A helical surface that exposes aliphatic side chains beside charged ones poses a double problem: a binder must cover the nonpolar patch without stranding the neighboring charges away from water. The target here is a Gluconobacter protein containing a histidine kinase dimerisation/phosphoacceptor domain, and the binder is a nanobody.

Target: MPESSNSSPSVSATAPARRRSQDSGTFRHDLRNALAPALLCADILSTHSDEAVQQNAQTIIDALENALKLLKNSTSSR

Starting nanobody: QVQLQESGGGLVQAGGSLRLSCVASGRSFDMDPVVWFRQAPGKERKFVAAIWDVLILIAESVKGRFTISRDNAKNTVHLQMNSLKPEDTAVYYCHSRELESLKRYWGKGTQVTVSS

Predicted complex (target, then binder):
């Protein structure tokens, strides 16, 4: 059911859960969960004895942390 | 503040079992990744097992012998170690990353010693 205009959800197919009202809170939650496994793996790799692997892992950590900070700072009250 | 505390280490004969626990105080970590590492004397720290949500990772060297589980009601992660071998002797560390703050936490470690 589209609620951006004068549509009526109570009318026909009433598959209301079908059209997930994806607000920014749900999006941020889903994106954080999508990124977390990558951060987990990078944290593990950062303990590797090979210095090149450690440095690459730290670059990945930095990038992921920056993305998560941007996500946190994008307050979604609009 | 948040502190991680490991328990369950000790001396055990080869073939035996131990169950390690990692408990967090100060905050729930039930949505955070938790990783077990171990460090043998004179060696670098090595990955053992990790749990996050439904994702479980186990190091190949312990697969089939160790399992990791989470008890959110008790804010605890367990490492069940079966069929222990002398090469499993190490200090075992719990690590967690709080995703909301991005802060990392380490426990102080618990010694596991497996004698033949």
């Amino acid at each position: 059911m589209p609620e951006s205009s004068n549509s009526s959800p109570s009318v026909s197919a009433t598959a209301p859960a079908r059209r997930r009202s994806q607000d920014s809170g749900t999006f941020r939650h889903d994106l954080r969960n999508a990124l977390a496994p990558a951060l987990l793996c990078a944290d593990i790799l950062s303990t590797h004895s090979d210095e090149a692997v450690q440095q690459n892992a730290q670059t990945i950590i930095d990038a992921l942390e920056n993305a998560l900070k941007l996500l946190k700072n994008s307050t979604s009250s609009r | 503040q948040v502190q991680l505390q490991e328990s369950g280490g000790g001396l055990v004969q080869a073939g035996g079992s131990l169950r390690l626990s990692c408990v967090a105080s100060g905050r729930s970590f039930d949505m955070d990744p938790v990783v077990w590492f171990r460090q043998a004397p004179g060696k670098e720290r090595k990955f053992v097992a990790a749990i996050w949500d439904v994702l479980i990772l186990i190091a190949e060297s312990v697969k089939g012998r160790f399992t990791i589980s989470r008890d959110n009601a008790k804010n605890t992660v367990h490492l069940q170690m079966n069929s222990l071998k002398p090469e499993d002797t190490a200090v075992y560390y719990c690590h967690s990353r709080e995703l909301e703050s991005l802060k990392r936490y380490w426990g102080k470690g618990t010694q596991v010693t497996v004698s033949s």

All structures and binding effects below are computed and, however plausible, remain unmeasured. Numbering is sequential along each chain rather than following an antibody scheme. Substitutions are always in the nanobody, and each mutant is compared with the template, the best design so far.

## Mutant 1: R97K+R104H

Both arginines lie in CDR3 and form salt bridges with target D43, while R97 also pairs with target E65 and contacts L39. Predicted binding is reduced, and the template stands. No reliable pose emerges, so neither substitution can be interpreted structurally or blamed individually.

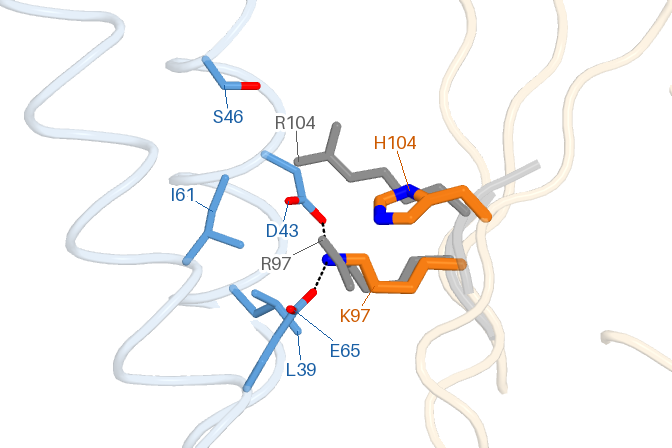
R97K+R104H near target L39, D43 and E65, with old side chains gray, new ones orange and target residues blue. The close-ups each come from a single predicted structure, whose polar contacts are dashed; a bond that most other predictions lack is treated as absent in the text.

## Mutant 2: E100G

The backbone of CDR3 residue E100 hydrogen-bonds to target K72. Glycine is predicted to be neutral and is not retained. The pose shifts and the backbone bonds to target E65 instead, with gains and losses elsewhere apparently balancing.

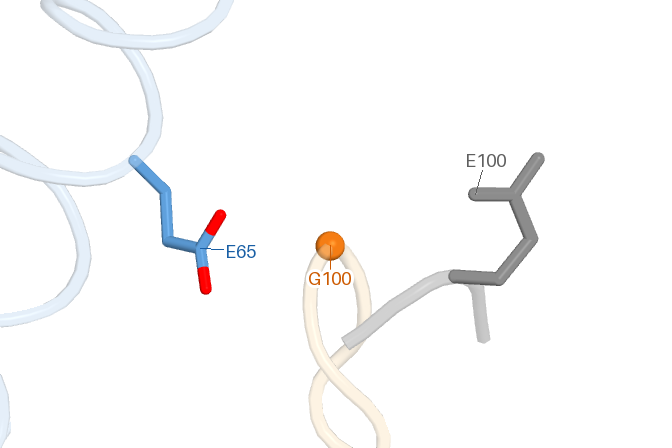
E100G near target E65, with the old binder laid onto the new pose.

## Mutant 3: L55I

L55, in CDR2, grazes target P37 and L40. Predicted binding is unchanged, as is the template. Isoleucine settles against P37, but exchanging these similar nonpolar side chains seems to matter little.

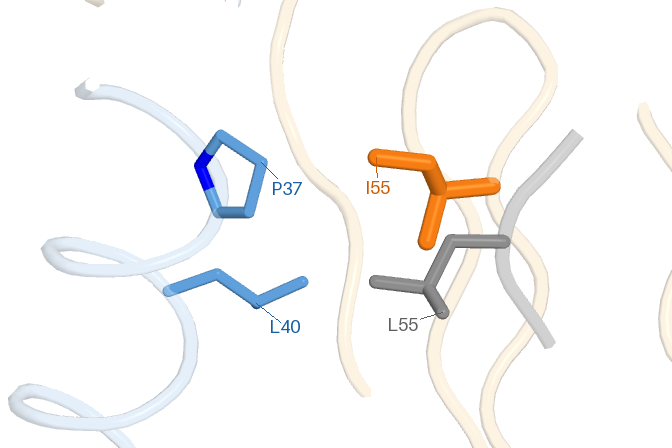
L55I beside target P37 and L40.

## Mutant 4: D53K+R104H

D53, in CDR2, has no persistent target contact, whereas R104 bridges to target D43. Predicted binding is greatly improved, and this mutant becomes the template. The pose shifts: K53 brushes target N33, H104 only skims D43, and nanobody L99 reaches target R32. Removing an acid near the target's basic R32 may help, but the substitutions' contributions cannot be separated. The R104 salt bridge is evidently dispensable here.

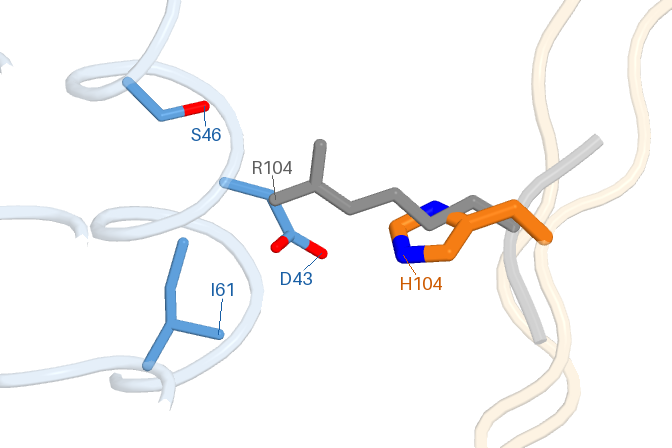
R104H near target D43, S46 and I61.

## Mutant 5: P33I

P33, in CDR1, rests on target L40. Isoleucine is predicted to weaken binding and is set aside. It covers target A36 and L39 as well as L40, but nanobody L102 loses target E65. Better local coverage may come at the expense of CDR3 seating in this template.

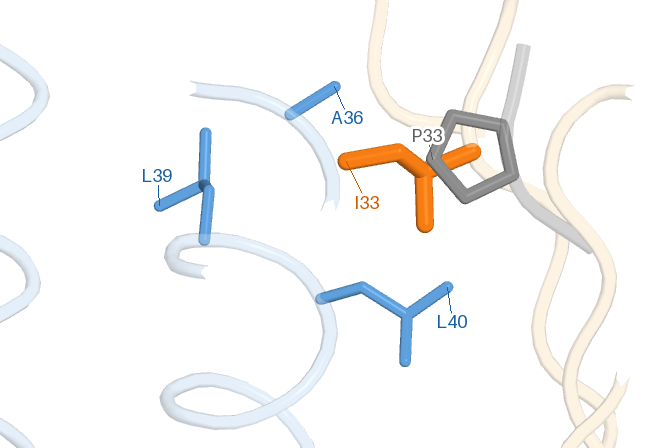
P33I against target A36, L39 and L40.

## Mutant 6: S101E

S101, in CDR3, makes no lasting contact with the target. The substitution is predicted to be deleterious, so serine stays. Glutamate forms a salt bridge with target K72, but nanobody L99 leaves target R32 and L102 leaves target E65. An exposed ion pair probably gains too little to offset those losses.

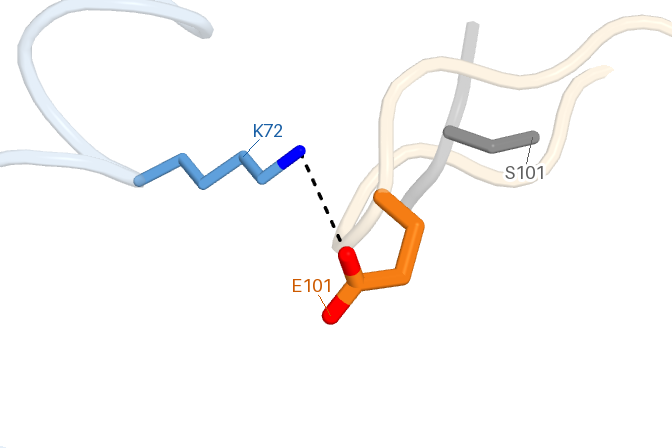
S101E beside target K72.

## Mutant 7: M31Y+R97F

M31, in CDR1, lightly touches target H29, and R97 pairs with target D43 and E65. Predicted binding is sharply reduced, and the template is kept. Y31 finds no stable partner. F97 contacts target L39, E65 and L68 but cannot form salt bridges. Lost charge pairing is a likely cause, although M31Y may contribute.

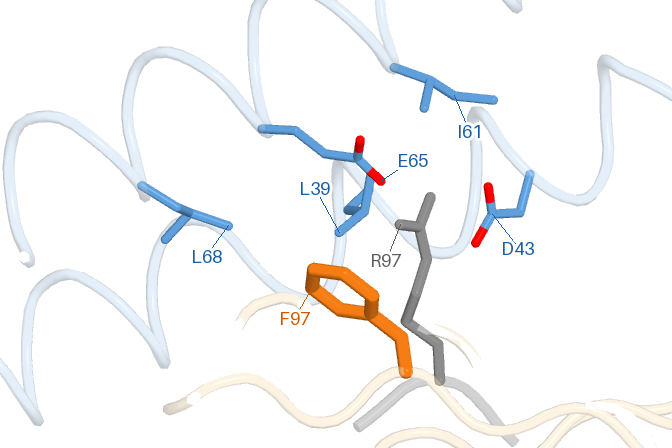
R97F among target L39, D43, E65 and L68.

## Mutant 8: L102F

L102, in CDR3, lies against target E65, L68 and K69. Phenylalanine is predicted to weaken binding and is dropped. It touches the same residues, so the contacts do not explain the loss, though a rigid ring may fit this spot poorly.

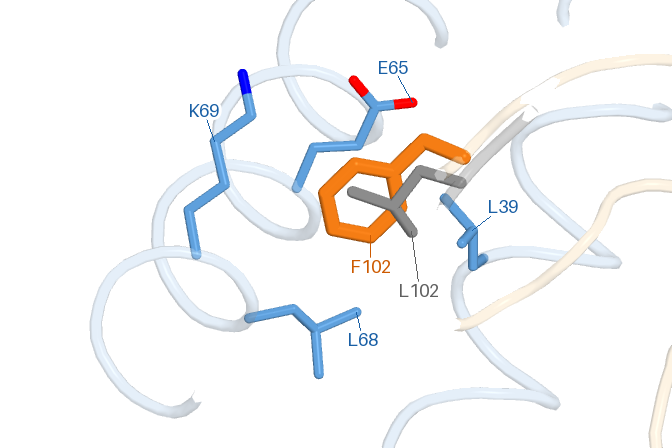
L102F against target E65, L68 and K69.

## Mutant 9: L102V

The same leucine, lying on target E65, L68 and K69, now becomes valine. Predicted binding is improved, giving a new template. Valine keeps these partners while the interface adjusts: nanobody F47 gains a backbone hydrogen bond to target T47, L57 meets target I44, and R97 presses closer to target D43. Contacts loosen at nanobody P33, L55 and L99. Less bulk may allow better overall seating.

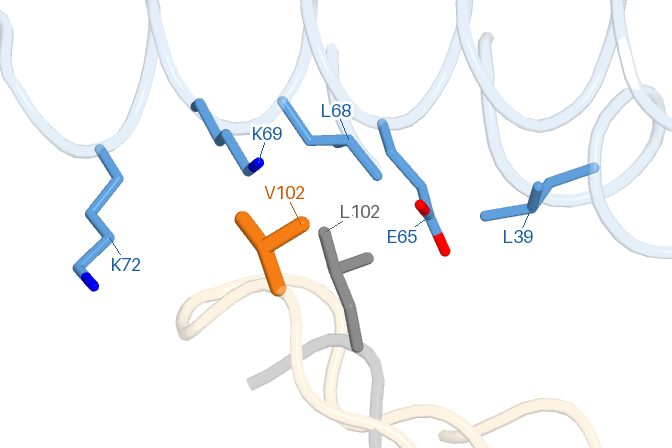
L102V near target E65, L68, K69 and K72.

## Mutant 10: S101D

S101 now brushes target K72. Aspartate is predicted to be neutral and is not adopted. It forms a salt bridge with K72, whose benefit may be cancelled by the cost of partly desolvating the charges.

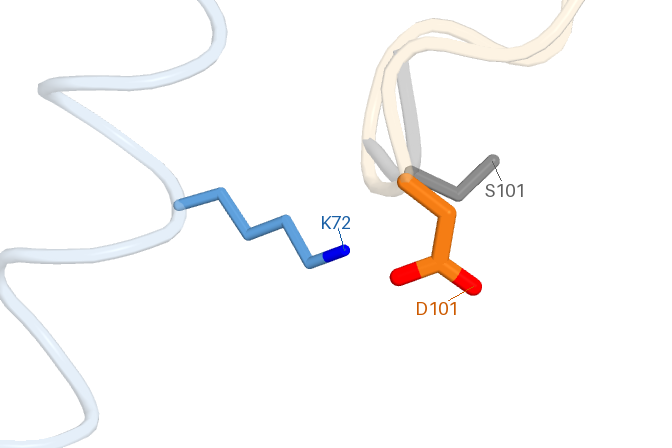
S101D beside target K72.

## Mutant 11: P33I

In the V102 template, P33 makes only glancing contact with target A36 and L40. Isoleucine is predicted to strengthen binding and joins the template. It again covers target A36, L39 and L40, this time without disturbing other contacts. The contrast with mutant 5 suggests that its value depends on the seating that accompanies L102V.

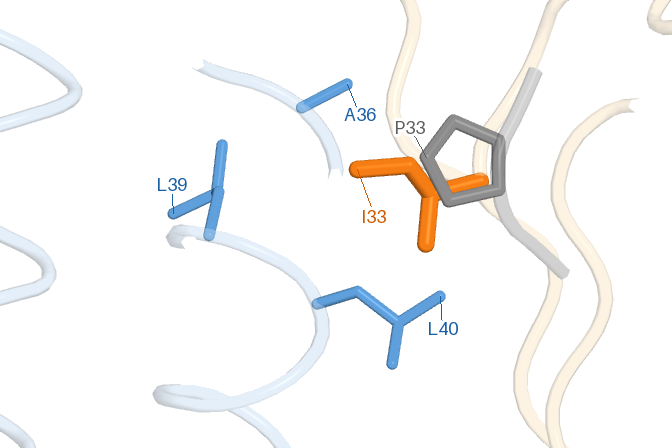
P33I against target A36, L39 and L40.

## Mutant 12: L57F+R97Y

L57, in CDR2, covers target L40 and I44, while R97 contacts target L39 and bridges D43 and E65. The pair is predicted to be strongly deleterious and is discarded. F57 adds target C41, and Y97 hydrogen-bonds to E65, but the salt bridges vanish. As in mutant 7, an uncharged ring seems a poor partner for the acids, although L57F may share responsibility.

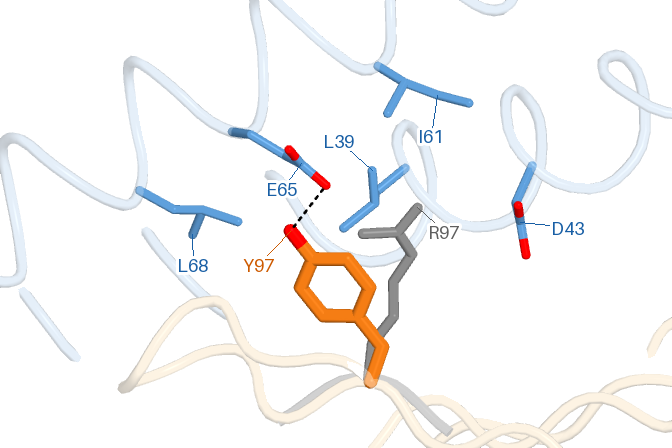
R97Y among target L39, D43 and E65.

## Mutant 13: S101E

S101 still sits at the edge of target K72. With glutamate, predicted binding is unchanged, and the template stands. The salt bridge forms without the losses seen in mutant 6, yet it again appears to add little.

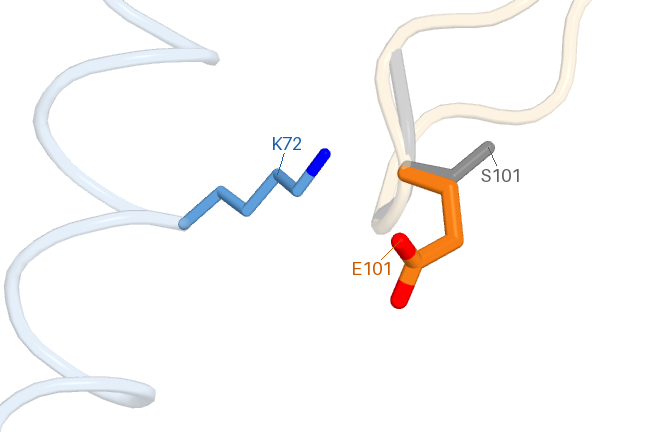
S101E beside target K72.

## Mutant 14: I33V

I33 spans target A36, L39 and L40. Valine is predicted to weaken binding, so isoleucine remains. Only the L40 contact survives, suggesting that isoleucine's extra carbon is needed to reach across this nonpolar patch.

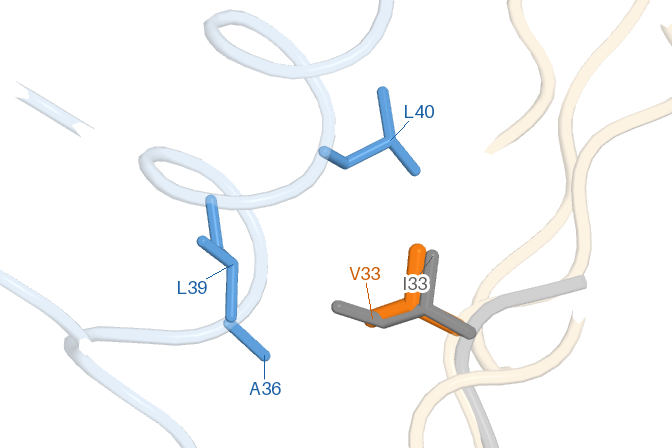
I33V near target A36, L39 and L40.

## Mutant 15: L99V

L99, in CDR3, leans on target R32. Predicted binding is greatly reduced with valine, which is not kept. V99 contacts target A36 and L68 as well as R32, but the nanobody's F47 loses target T47 and its L57 loses target I44. Branching next to the backbone may reshape the loop and unsettle distant contacts.

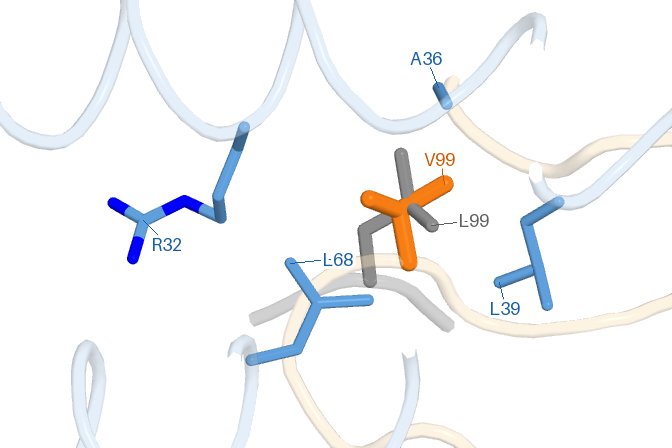
L99V among target R32, A36 and L68.

## Mutant 16: L99P

Proline now replaces the leucine resting on target R32. It is predicted to be highly deleterious, and leucine stays. P99 merely grazes target E65, while nanobody I33, F47 and W52 lose contacts with target A36, T47 and P37, respectively. Like valine, proline restricts the backbone and may distort CDR3.

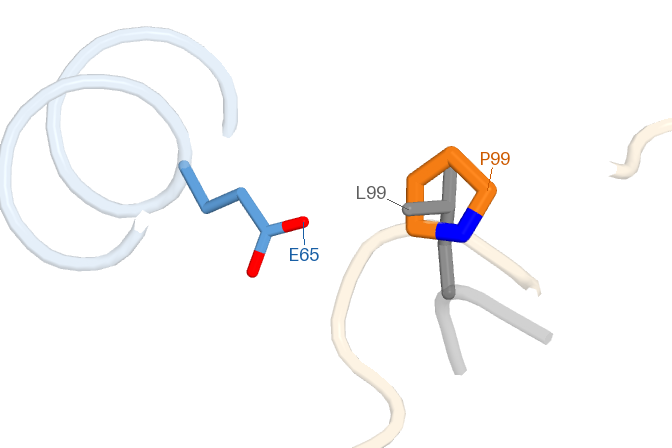
L99P near target E65, with the old binder laid onto the new pose.

## Mutant 17: V102E

V102 contacts target E65, L68 and K69. Glutamate is predicted to be neutral, leaving the template in place. It gives up L68 but forms a salt bridge with target K72, and nanobody L99 gains contacts with target R32 and A36. These gains plausibly offset the lost nonpolar contact.

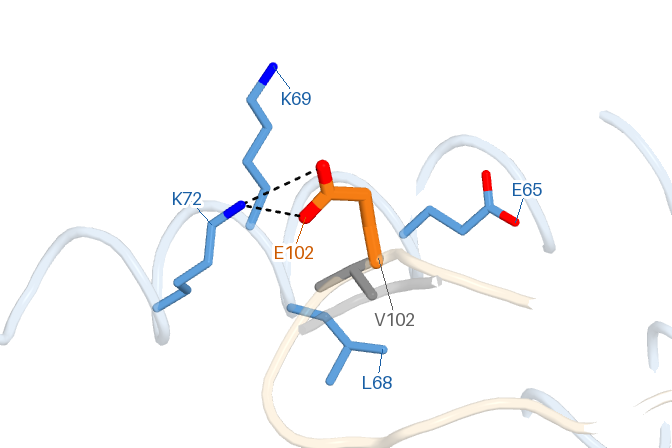
V102E near target E65, L68, K69 and K72.

## The final design

The best design is mutant 11, which carries P33I+D53K+L102V+R104H. Its predicted binding is greatly improved over the start, and its interface is modelled with confidence.

Final nanobody: QVQLQESGGGLVQAGGSLRLSCVASGRSFDMDIVVWFRQAPGKERKFVAAIWKVLILIAESVKGRFTISRDNAKNTVHLQMNSLKPEDTAVYYCHSRELESVKHYWGKGTQVTVSS

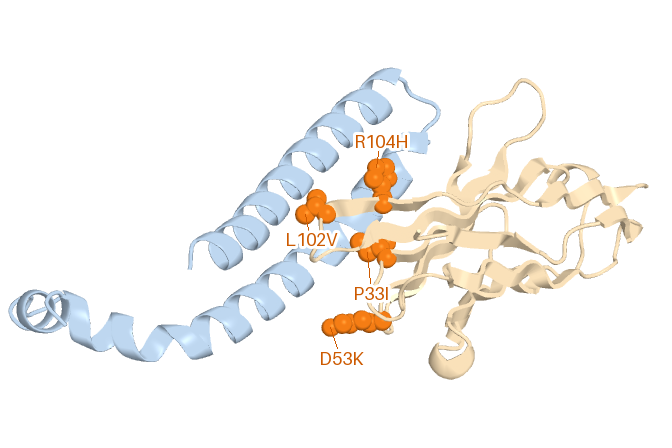
The final complex, with the target pale blue, the nanobody pale orange and side chains that differ from the start as orange spheres.

## What this target favors

The predictions favor nonpolar coverage of the target's A36, P37, L39, L40 and I44, supplied by nanobody I33, F47, A50, W52, L55 and L57. Position 33 does best with isoleucine once V102 is present. Nanobody F37, F47 and E44 extend the interface to target T47 and Q54.

The target's D43 and E65 appear to want arginine at nanobody position 97. Every mutant replacing it fares worse, although each carries a second substitution. D53K and R104H are supported as a pair. Near target R32, the predictions favor leucine at 99, alongside E100, which forms a salt bridge with that arginine in the final model. Position 102, facing target E65, L68 and K69, suits compact valine or flexible glutamate.

The predictions argue against an aromatic ring at 97 or 102, valine or proline at 99, and shortening I33. An acid at 101 reaches target K72 without improving predicted binding, so an added contact is best judged by what happens across the whole interface.